A binder for this site on the transcription elongation factor GreAB from Oceanospirillales had to meet a chemically mixed surface, where exposed leucines lay among charged side chains on helices, next to a patch of strands and loops. Covering the nonpolar groups risked cutting their polar neighbours off from water.

The target sequence, possibly a single domain of the protein, was: MNKTRLAEQLLNAVQNELTTMLGAVDQARDNAVHEQSKPENQYDTLALEAAYLAHGQSVRAAELQRQITVLKHFESVDFKCDSAVAVGAVVHLREHSNQLSQWLWVVPVAGGVELQFEEINVTTITSDAPLGRKVLGCYEGDEILLRLGSNEKCFEVVSVI

The starting binder was: PRWMEILAMILEVAPRSGAADRLEEAAAYASPGDAEQIFSQRLIQHRRERLRRIRRGEDPDAQ

The predicted pose of the binder on its target:
Amino acid sequence: MNKTRLAEQLLNAVQNELTTMLGAVDQARDNAVHEQSKPENQYDTLALEAAYLAHGQSVRAAELQRQITVLKHFESVDFKCDSAVAVGAVVHLREHSNQLSQWLWVVPVAGGVELQFEEINVTTITSDAPLGRKVLGCYEGDEILLRLGSNEKCFEVVSVI
Amino acid sequence: PRWMEILAMILEVAPRSGAADRLEEAAAYASPGDAEQIFSQRLIQHRRERLRRIRRGEDPDAQ
Repeated sequence: MNKTRLAEQLLNAVQNELTTMLGAVDQARDNAVHEQSKPENQYDTLALEAAYLAHGQSVRAAELQRQITVLKHFESVDFKCDSAVAVGAVVHLREHSNQLSQWLWVVPVAGGVELQFEEINVTTITSDAPLGRKVLGCYEGDEILLRLGSNEKCFEVVSVI
Repeated sequence: PRWMEILAMILEVAPRSGAADRLEEAAAYASPGDAEQIFSQRLIQHRRERLRRIRRGEDPDAQ
């Protein structure tokens, strides 16, 4: 699997999300200033919520910038079939109940991003995400139990690349 | 965890949408910090839209 192509897609996806968020920050800031400058809206809950939204979007944009920096220095690591899952591994899971496969790429940041490699969907996951915590340290042949809410899923680790 | 509490609030105010179901499933893949930021923004946006409807004299739970 060519992890360099995956890394390029991931960086592009995070950069696109940052661009969208910076646009949202500008719009939310303009809304907050507009609401504050009108006398009838000076103490309005809408103006207060607009300021909270602008702040939250600014915090997210800063995190996305940090993630881009981390991803630019993230080096590809090849894994062997006898290697434990760690950051950089691509993990093939098969769900026991339905035999469906999913491919995870353990990344340092930016989990939950769907990427394409050939005809395979690869989803990023961080080691601190619920499923990431379960796969970390696993070997080929291991079984994983994920409980999220009332749902319980069992997976087999088919391969680690 | 805090992101699960925020997700529960979103599902309570916008139940039974396909987007809400996909959001819950996607939470398994997101770091807690990313999830908290994203879900908090969506909750605030929902509250703001609800407030706008109230000011316009509309049903705050429309949509």

All structures and binding outcomes were computed predictions for each variant, and none was measured.

In the starting model, the binder's third helix ran along the target from Q67 and R60, past L53, to L46 and D44. Its second helix lay against target L104, T123 and L131, and its first helix placed W3 on target P130. Each mutant was made from, and compared with, the best design up to that point, called the incumbent. All changes were in the binder.

Following P32N, the binder was predicted to bind more weakly. P32, at the start of the third helix, had rested against target D128, and the mutant could not be placed reliably on the target. Proline restricts the backbone, so the more flexible asparagine may have loosened the entry to this helix.

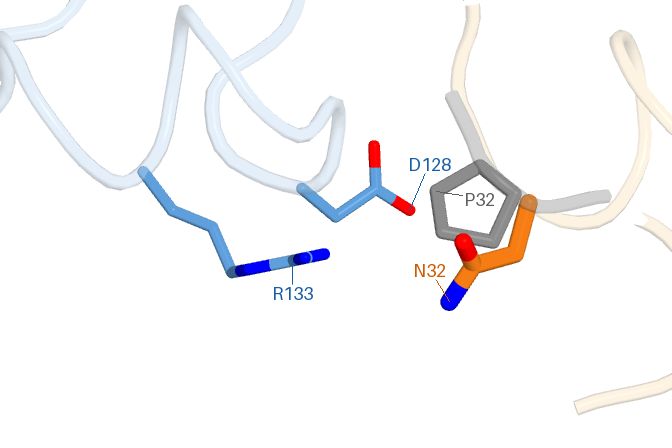
P32N beside target D128 and R133, with the old side chain in gray, the new one in orange and target residues in blue. Only one of the repeated predictions is pictured each time, with dashes for its possible hydrogen bonds; only those that persist from model to model count as bonds in the text.

With I44M, affinity was expected to decrease. I44, in the third helix, had packed against target L53, whereas the methionine mutant yielded no dependable complex. A compact, branched side chain perhaps suited that leucine better than a longer, flexible one.

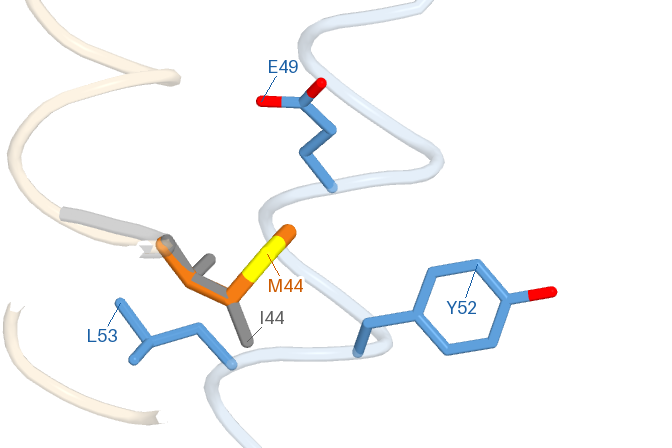
I44M with target E49, Y52 and L53.

Swapping in Y29M gave a weaker predicted binder. From the second helix, Y29 had hydrogen-bonded to target Q102, lain against L104, T123 and L131, and made a backbone hydrogen bond with G112. The mutant's position was uncertain, but methionine plausibly could not replace a broad ring bearing a polar hydroxyl.

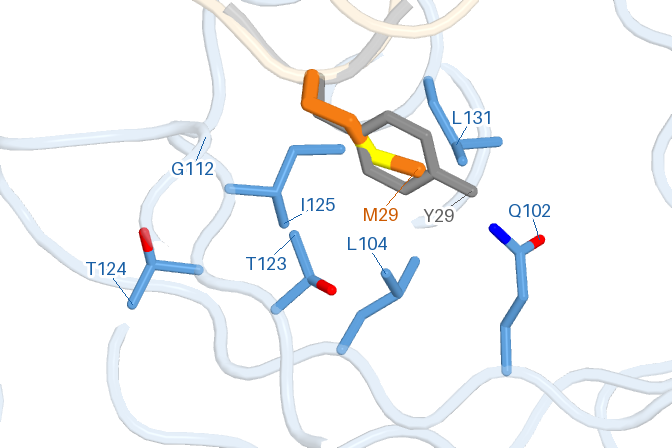
Y29M among target Q102, L104, G112, T123 and L131.

Following I38W, modelled binding was weaker. I38, in the third helix, had leaned on target R60, and no trustworthy arrangement emerged with tryptophan. Although an indole can stack on arginine, it may have been too bulky here.

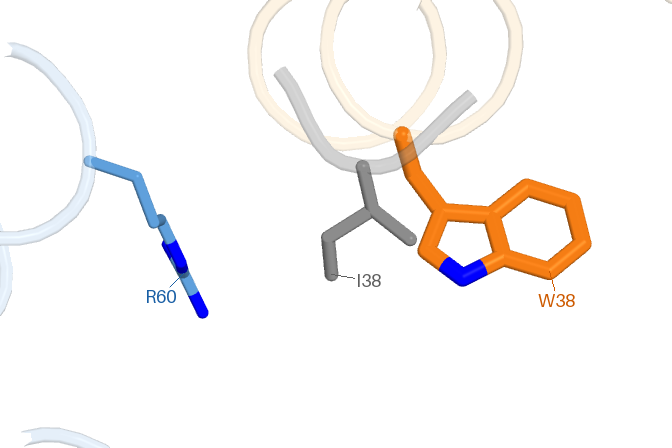
I38W next to target R60.

In the case of R48I, predicted affinity rose sharply, and this mutant became the incumbent. In the third helix, R48 had packed against target E49 and A50 without forming a salt bridge. I48 kept E49 and exchanged A50 for L46 and L53, suggesting that this position was better used to cover leucines than to carry charge. Elsewhere, binder R47 gained packing against target E49, while binder R55 left target L46, formed a salt bridge with E35 and approached the like charge of K38.

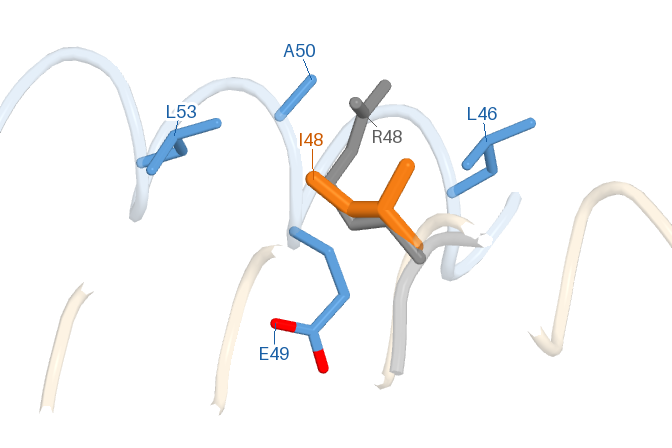
R48I with target L46, E49, A50 and L53.

Introducing Q37K produced a far weaker binder in the prediction. Q37, in the third helix, had hydrogen-bonded to target R60 and packed against R60 and E63. No reliable complex was obtained for the mutant. Lysine cannot accept a hydrogen bond from arginine, and its positive charge was probably unwelcome there.

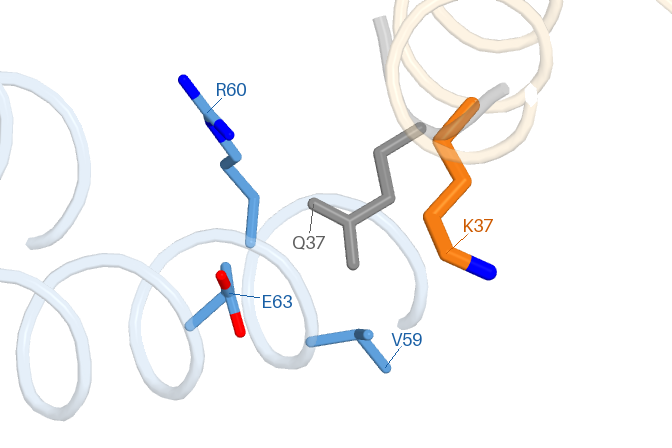
Q37K near target V59, R60 and E63.

Following Y29Q+Q37L, the binder was predicted to bind far more weakly, and its placement became uncertain. Glutamine removed the ring that had covered target L104, T123 and L131, while leucine removed the amide that had bonded to target R60. Either loss could have mattered, and their effects could not be separated.

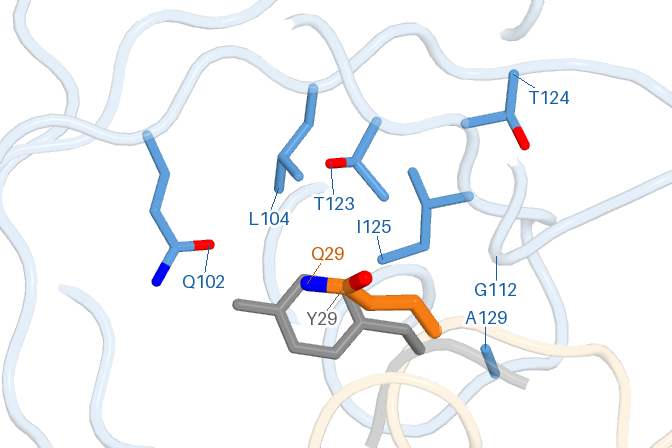
The Y29Q change with target Q102, L104, G112 and T123.

With S31F+D34S, affinity was expected to fall steeply. Binder S31, in a loop, had only grazed target T126, D128 and A129. Binder D34, in the third helix, had formed a salt bridge with target R60 and a hydrogen bond with Q67, despite lying near the like-charged E63. The mutant had no credible bound arrangement; lost charge pairing, crowding by phenylalanine, or both could have been responsible.

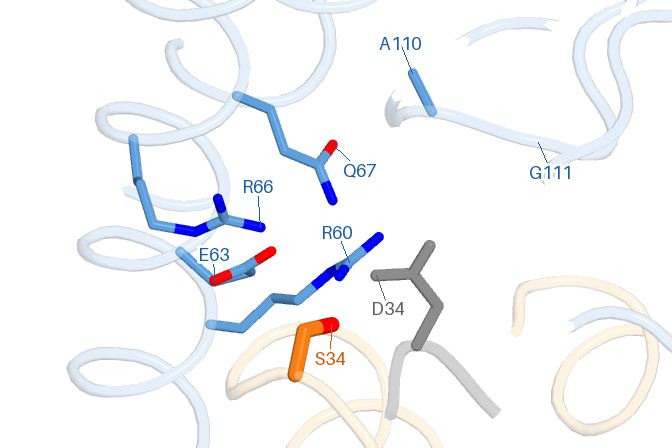
The D34S change, laid onto the earlier design's pose, near target R60, E63 and Q67.

Swapping in A30L gave a far stronger predicted binder, which became the incumbent with R48I retained. In the loop after the second helix, A30 had brushed target A129 and P130. L30 also reached G111, G112 and T126, though all only lightly. Elsewhere, binder W3 gained packing against target L148, as did binder I38 against target R60. The leucine's own contacts hardly explained so large a gain, which may have come from a better seating of the whole binder.

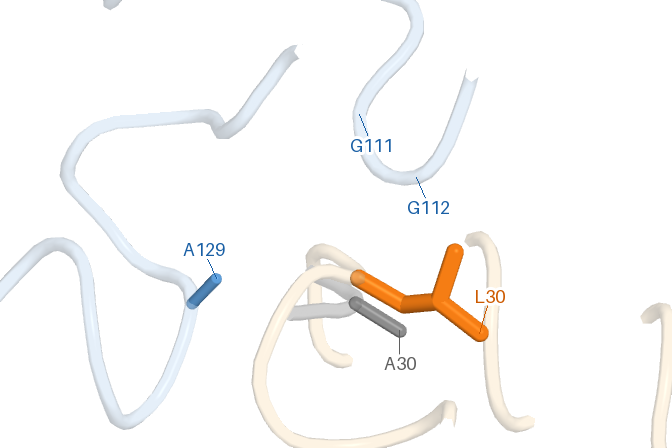
A30L beside target G111, G112 and A129.

Following Y29Q+L51W, computed binding was far weaker, with no well-defined complex. The tyrosine ring and its hydroxyl were again removed, while a bulky indole replaced L51, which had covered target T45 and L46 from late in the third helix. The result agreed with the other replacements of binder Y29, but left the effect of tryptophan unresolved.

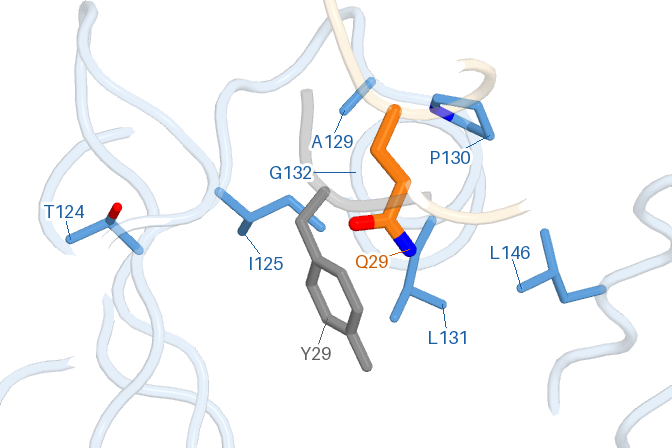
The Y29Q change, superimposed on the earlier design's pose, with target T124, I125, P130 and L131.

In the case of I38T, predicted affinity dropped sharply. Threonine made no persistent contact where isoleucine had met target R60. The contacts of binder W3 with target L148 and of binder Q41 with target M21 also disappeared. Together with I38W, this suggested that the arginine was best matched by a medium-sized nonpolar side chain.

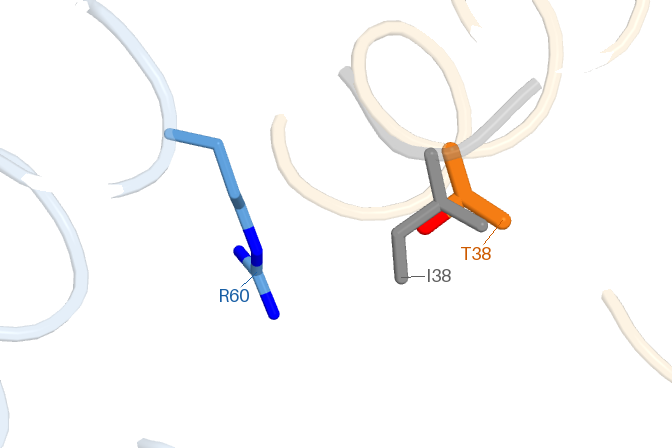
I38T next to target R60.

Introducing E24L+A27Y, both in the second helix, left a weaker binder in the model. E24 had skimmed target L148 and G149, and L24 skimmed only L148. Y27 packed against target P130, which alanine had scarcely reached, but binder W3 lost its contact with target L148. The added packing apparently did not offset the losses, although neither change could be blamed alone.

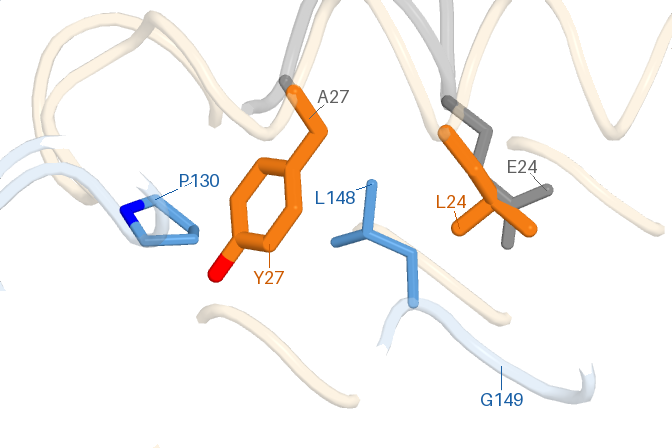
E24L+A27Y with target P130, L148 and G149.

Following L51R, the binder was predicted to bind about as strongly as before, and the incumbent stayed. Arginine kept the contact with target L46 but not T45. Binder R55 settled on target L46 and moved away from K38, while target E49 lost its packing with binder I44 and its salt bridge with binder R47. The arginine's aliphatic stem may have partly stood in for leucine, with the other shifts roughly cancelling.

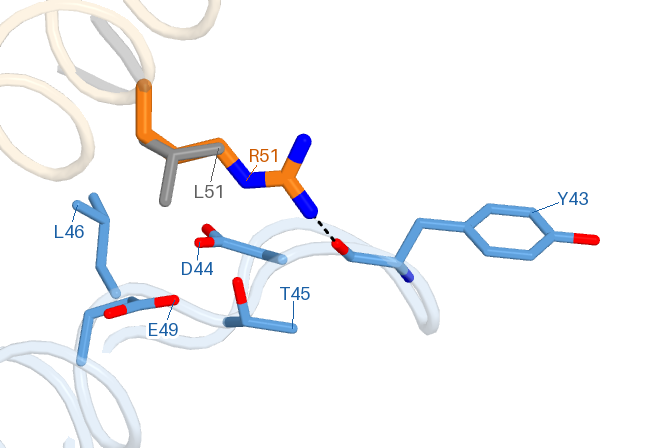
L51R near target D44, T45, L46 and E49.

With E24S, affinity was expected to decrease. Serine retained a faint contact with target L148 and lost the one with G149. Such marginal contacts did not explain the result. Both mutants lacking this glutamate fared worse, so its charge may have contributed indirectly.

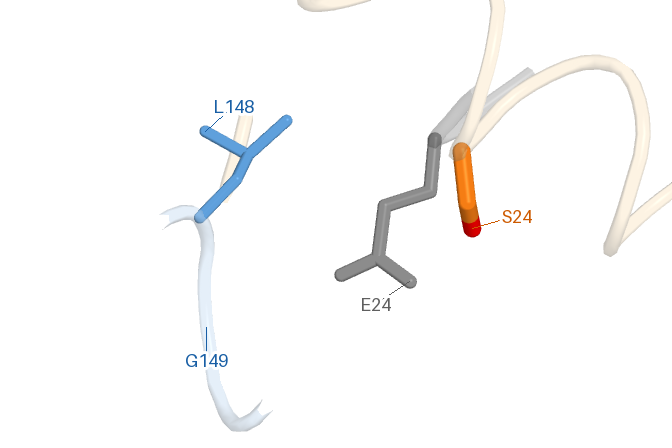
E24S beside target L148 and G149.

Swapping in R47I left predicted binding much like that of the incumbent, and the change was not kept. At this third-helix position, isoleucine preserved the packing against target E49 but gave up the salt bridge. That ion pair probably contributed little, as is common where water competes for both charges.

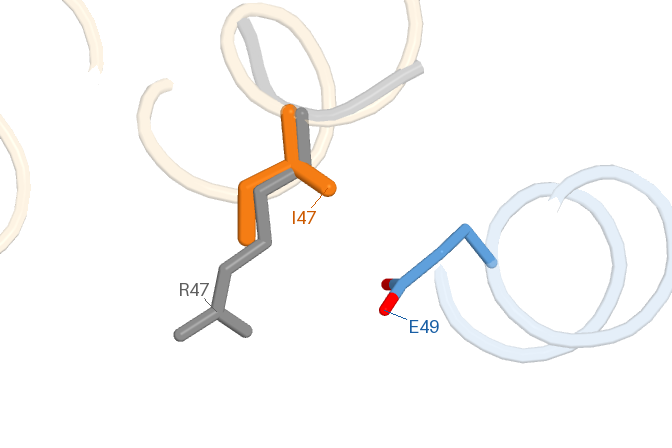
R47I next to target E49.

Following Q37V, modelled binding was weaker. Valine still touched target R60 but lost the hydrogen bond to it and the contact with E63. Binder Y29 gained packing against target I125, and binder Q41 traded its contact with target M21 for a hydrogen bond to the G56 backbone. Like lysine and leucine, valine lacked a side-chain acceptor for the arginine, which suggested that the glutamine's amide mattered.

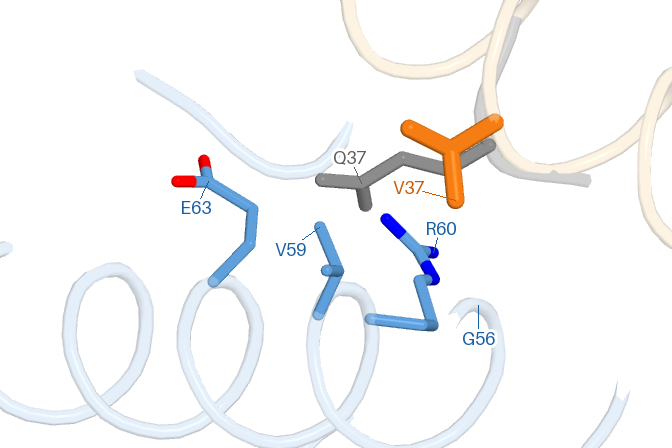
Q37V with target G56, V59, R60 and E63.

In the case of Q41I+H46L, predicted affinity increased, and both changes joined A30L and R48I in the incumbent. Midway along the third helix, Q41 had packed against target M21, L53 and Q57. I41 kept M21 and Q57 and met G56 and R60 in place of L53. Binder position 46 made no lasting contact as either histidine or leucine. A nonpolar fit over the target glycine was a plausible explanation, but leucine might also have stabilised the binder helix, and neither change was tested alone.

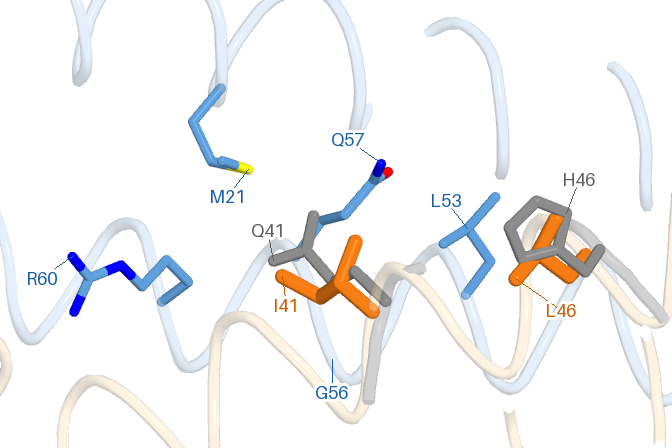
Q41I+H46L with target M21, L53, G56, Q57 and R60.

Introducing P32K gave a far weaker predicted binder. Proline had rested on target D128, and although lysine could in principle pair with aspartate, no convincing complex formed. As with asparagine, the loss of proline's shape or backbone restraint seemed the likely cause.

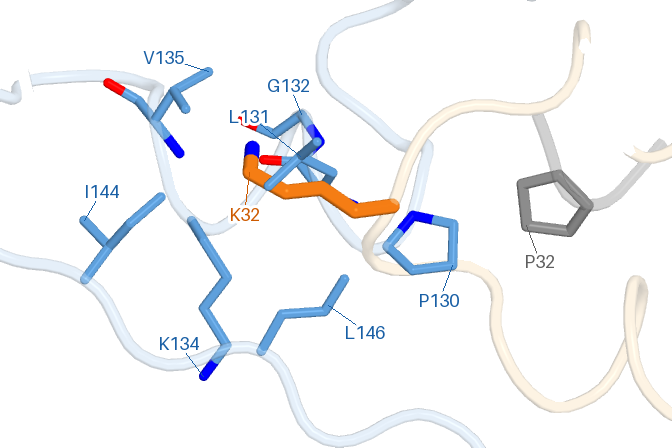
P32K, laid onto the earlier design's pose, near target P130, L131, G132 and K134.

Following Q45E, the binder was predicted to bind about as well as the incumbent, which was retained. Both side chains lay against target L53 from the third helix, so this contact probably depended more on their shared methylene groups than on charge.

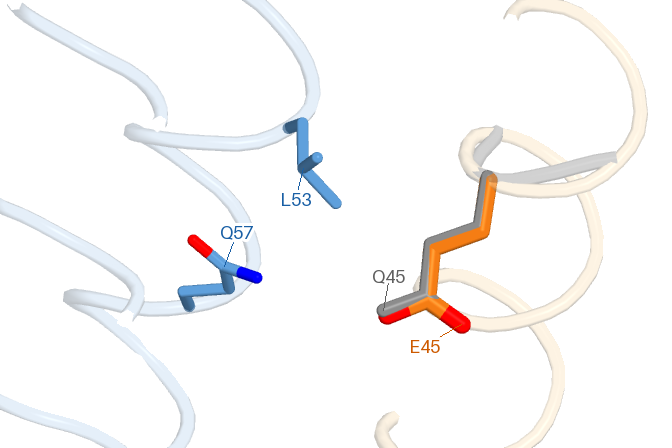
Q45E beside target L53 and Q57.

The best design overall carried A30L+Q41I+H46L+R48I. It had a confidently modelled interface and was predicted to bind far more strongly than the starting binder.

Its sequence was: PRWMEILAMILEVAPRSGAADRLEEAAAYLSPGDAEQIFSIRLIQLRIERLRRIRRGEDPDAQ

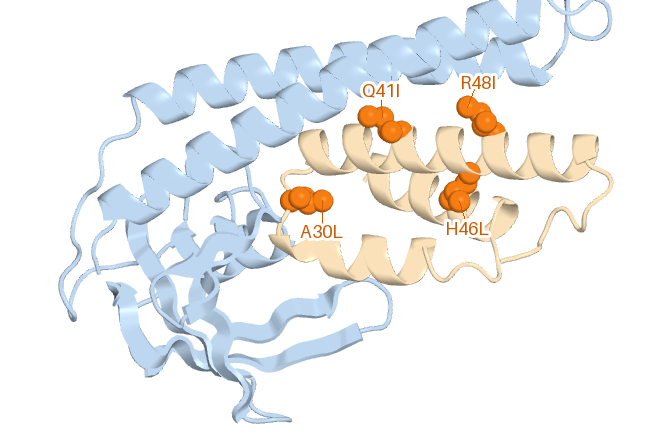
The whole final complex, with the target in pale blue, the binder in pale orange and side chains that differ from the start as orange spheres.

Taken together, the predictions favored a binder helix presenting branched nonpolar side chains to the target: I38 against target R60, I44 against L53, and I48 between L46 and L53. Binder I41, over target M21 and G56, fitted this pattern, though it was assessed only alongside H46L. Target R60 was also best served by polar partners, namely the amide of binder Q37 and, on less direct evidence, the carboxylate of binder D34. At the neighbouring patch, the preferred binder had Y29 for aromatic packing and a hydrogen bond to target Q102, leucine in the loop at position 30, proline at 32 and, for unclear reasons, glutamate at 24.

Binder positions 45, 47 and 51 each tolerated a change of charge that preserved some packing. The predictions disfavored replacing binder Y29 or P32, putting a positive or purely nonpolar side chain at 37, using a much larger or a smaller polar one at 38, and placing methionine at 44 or arginine at 48.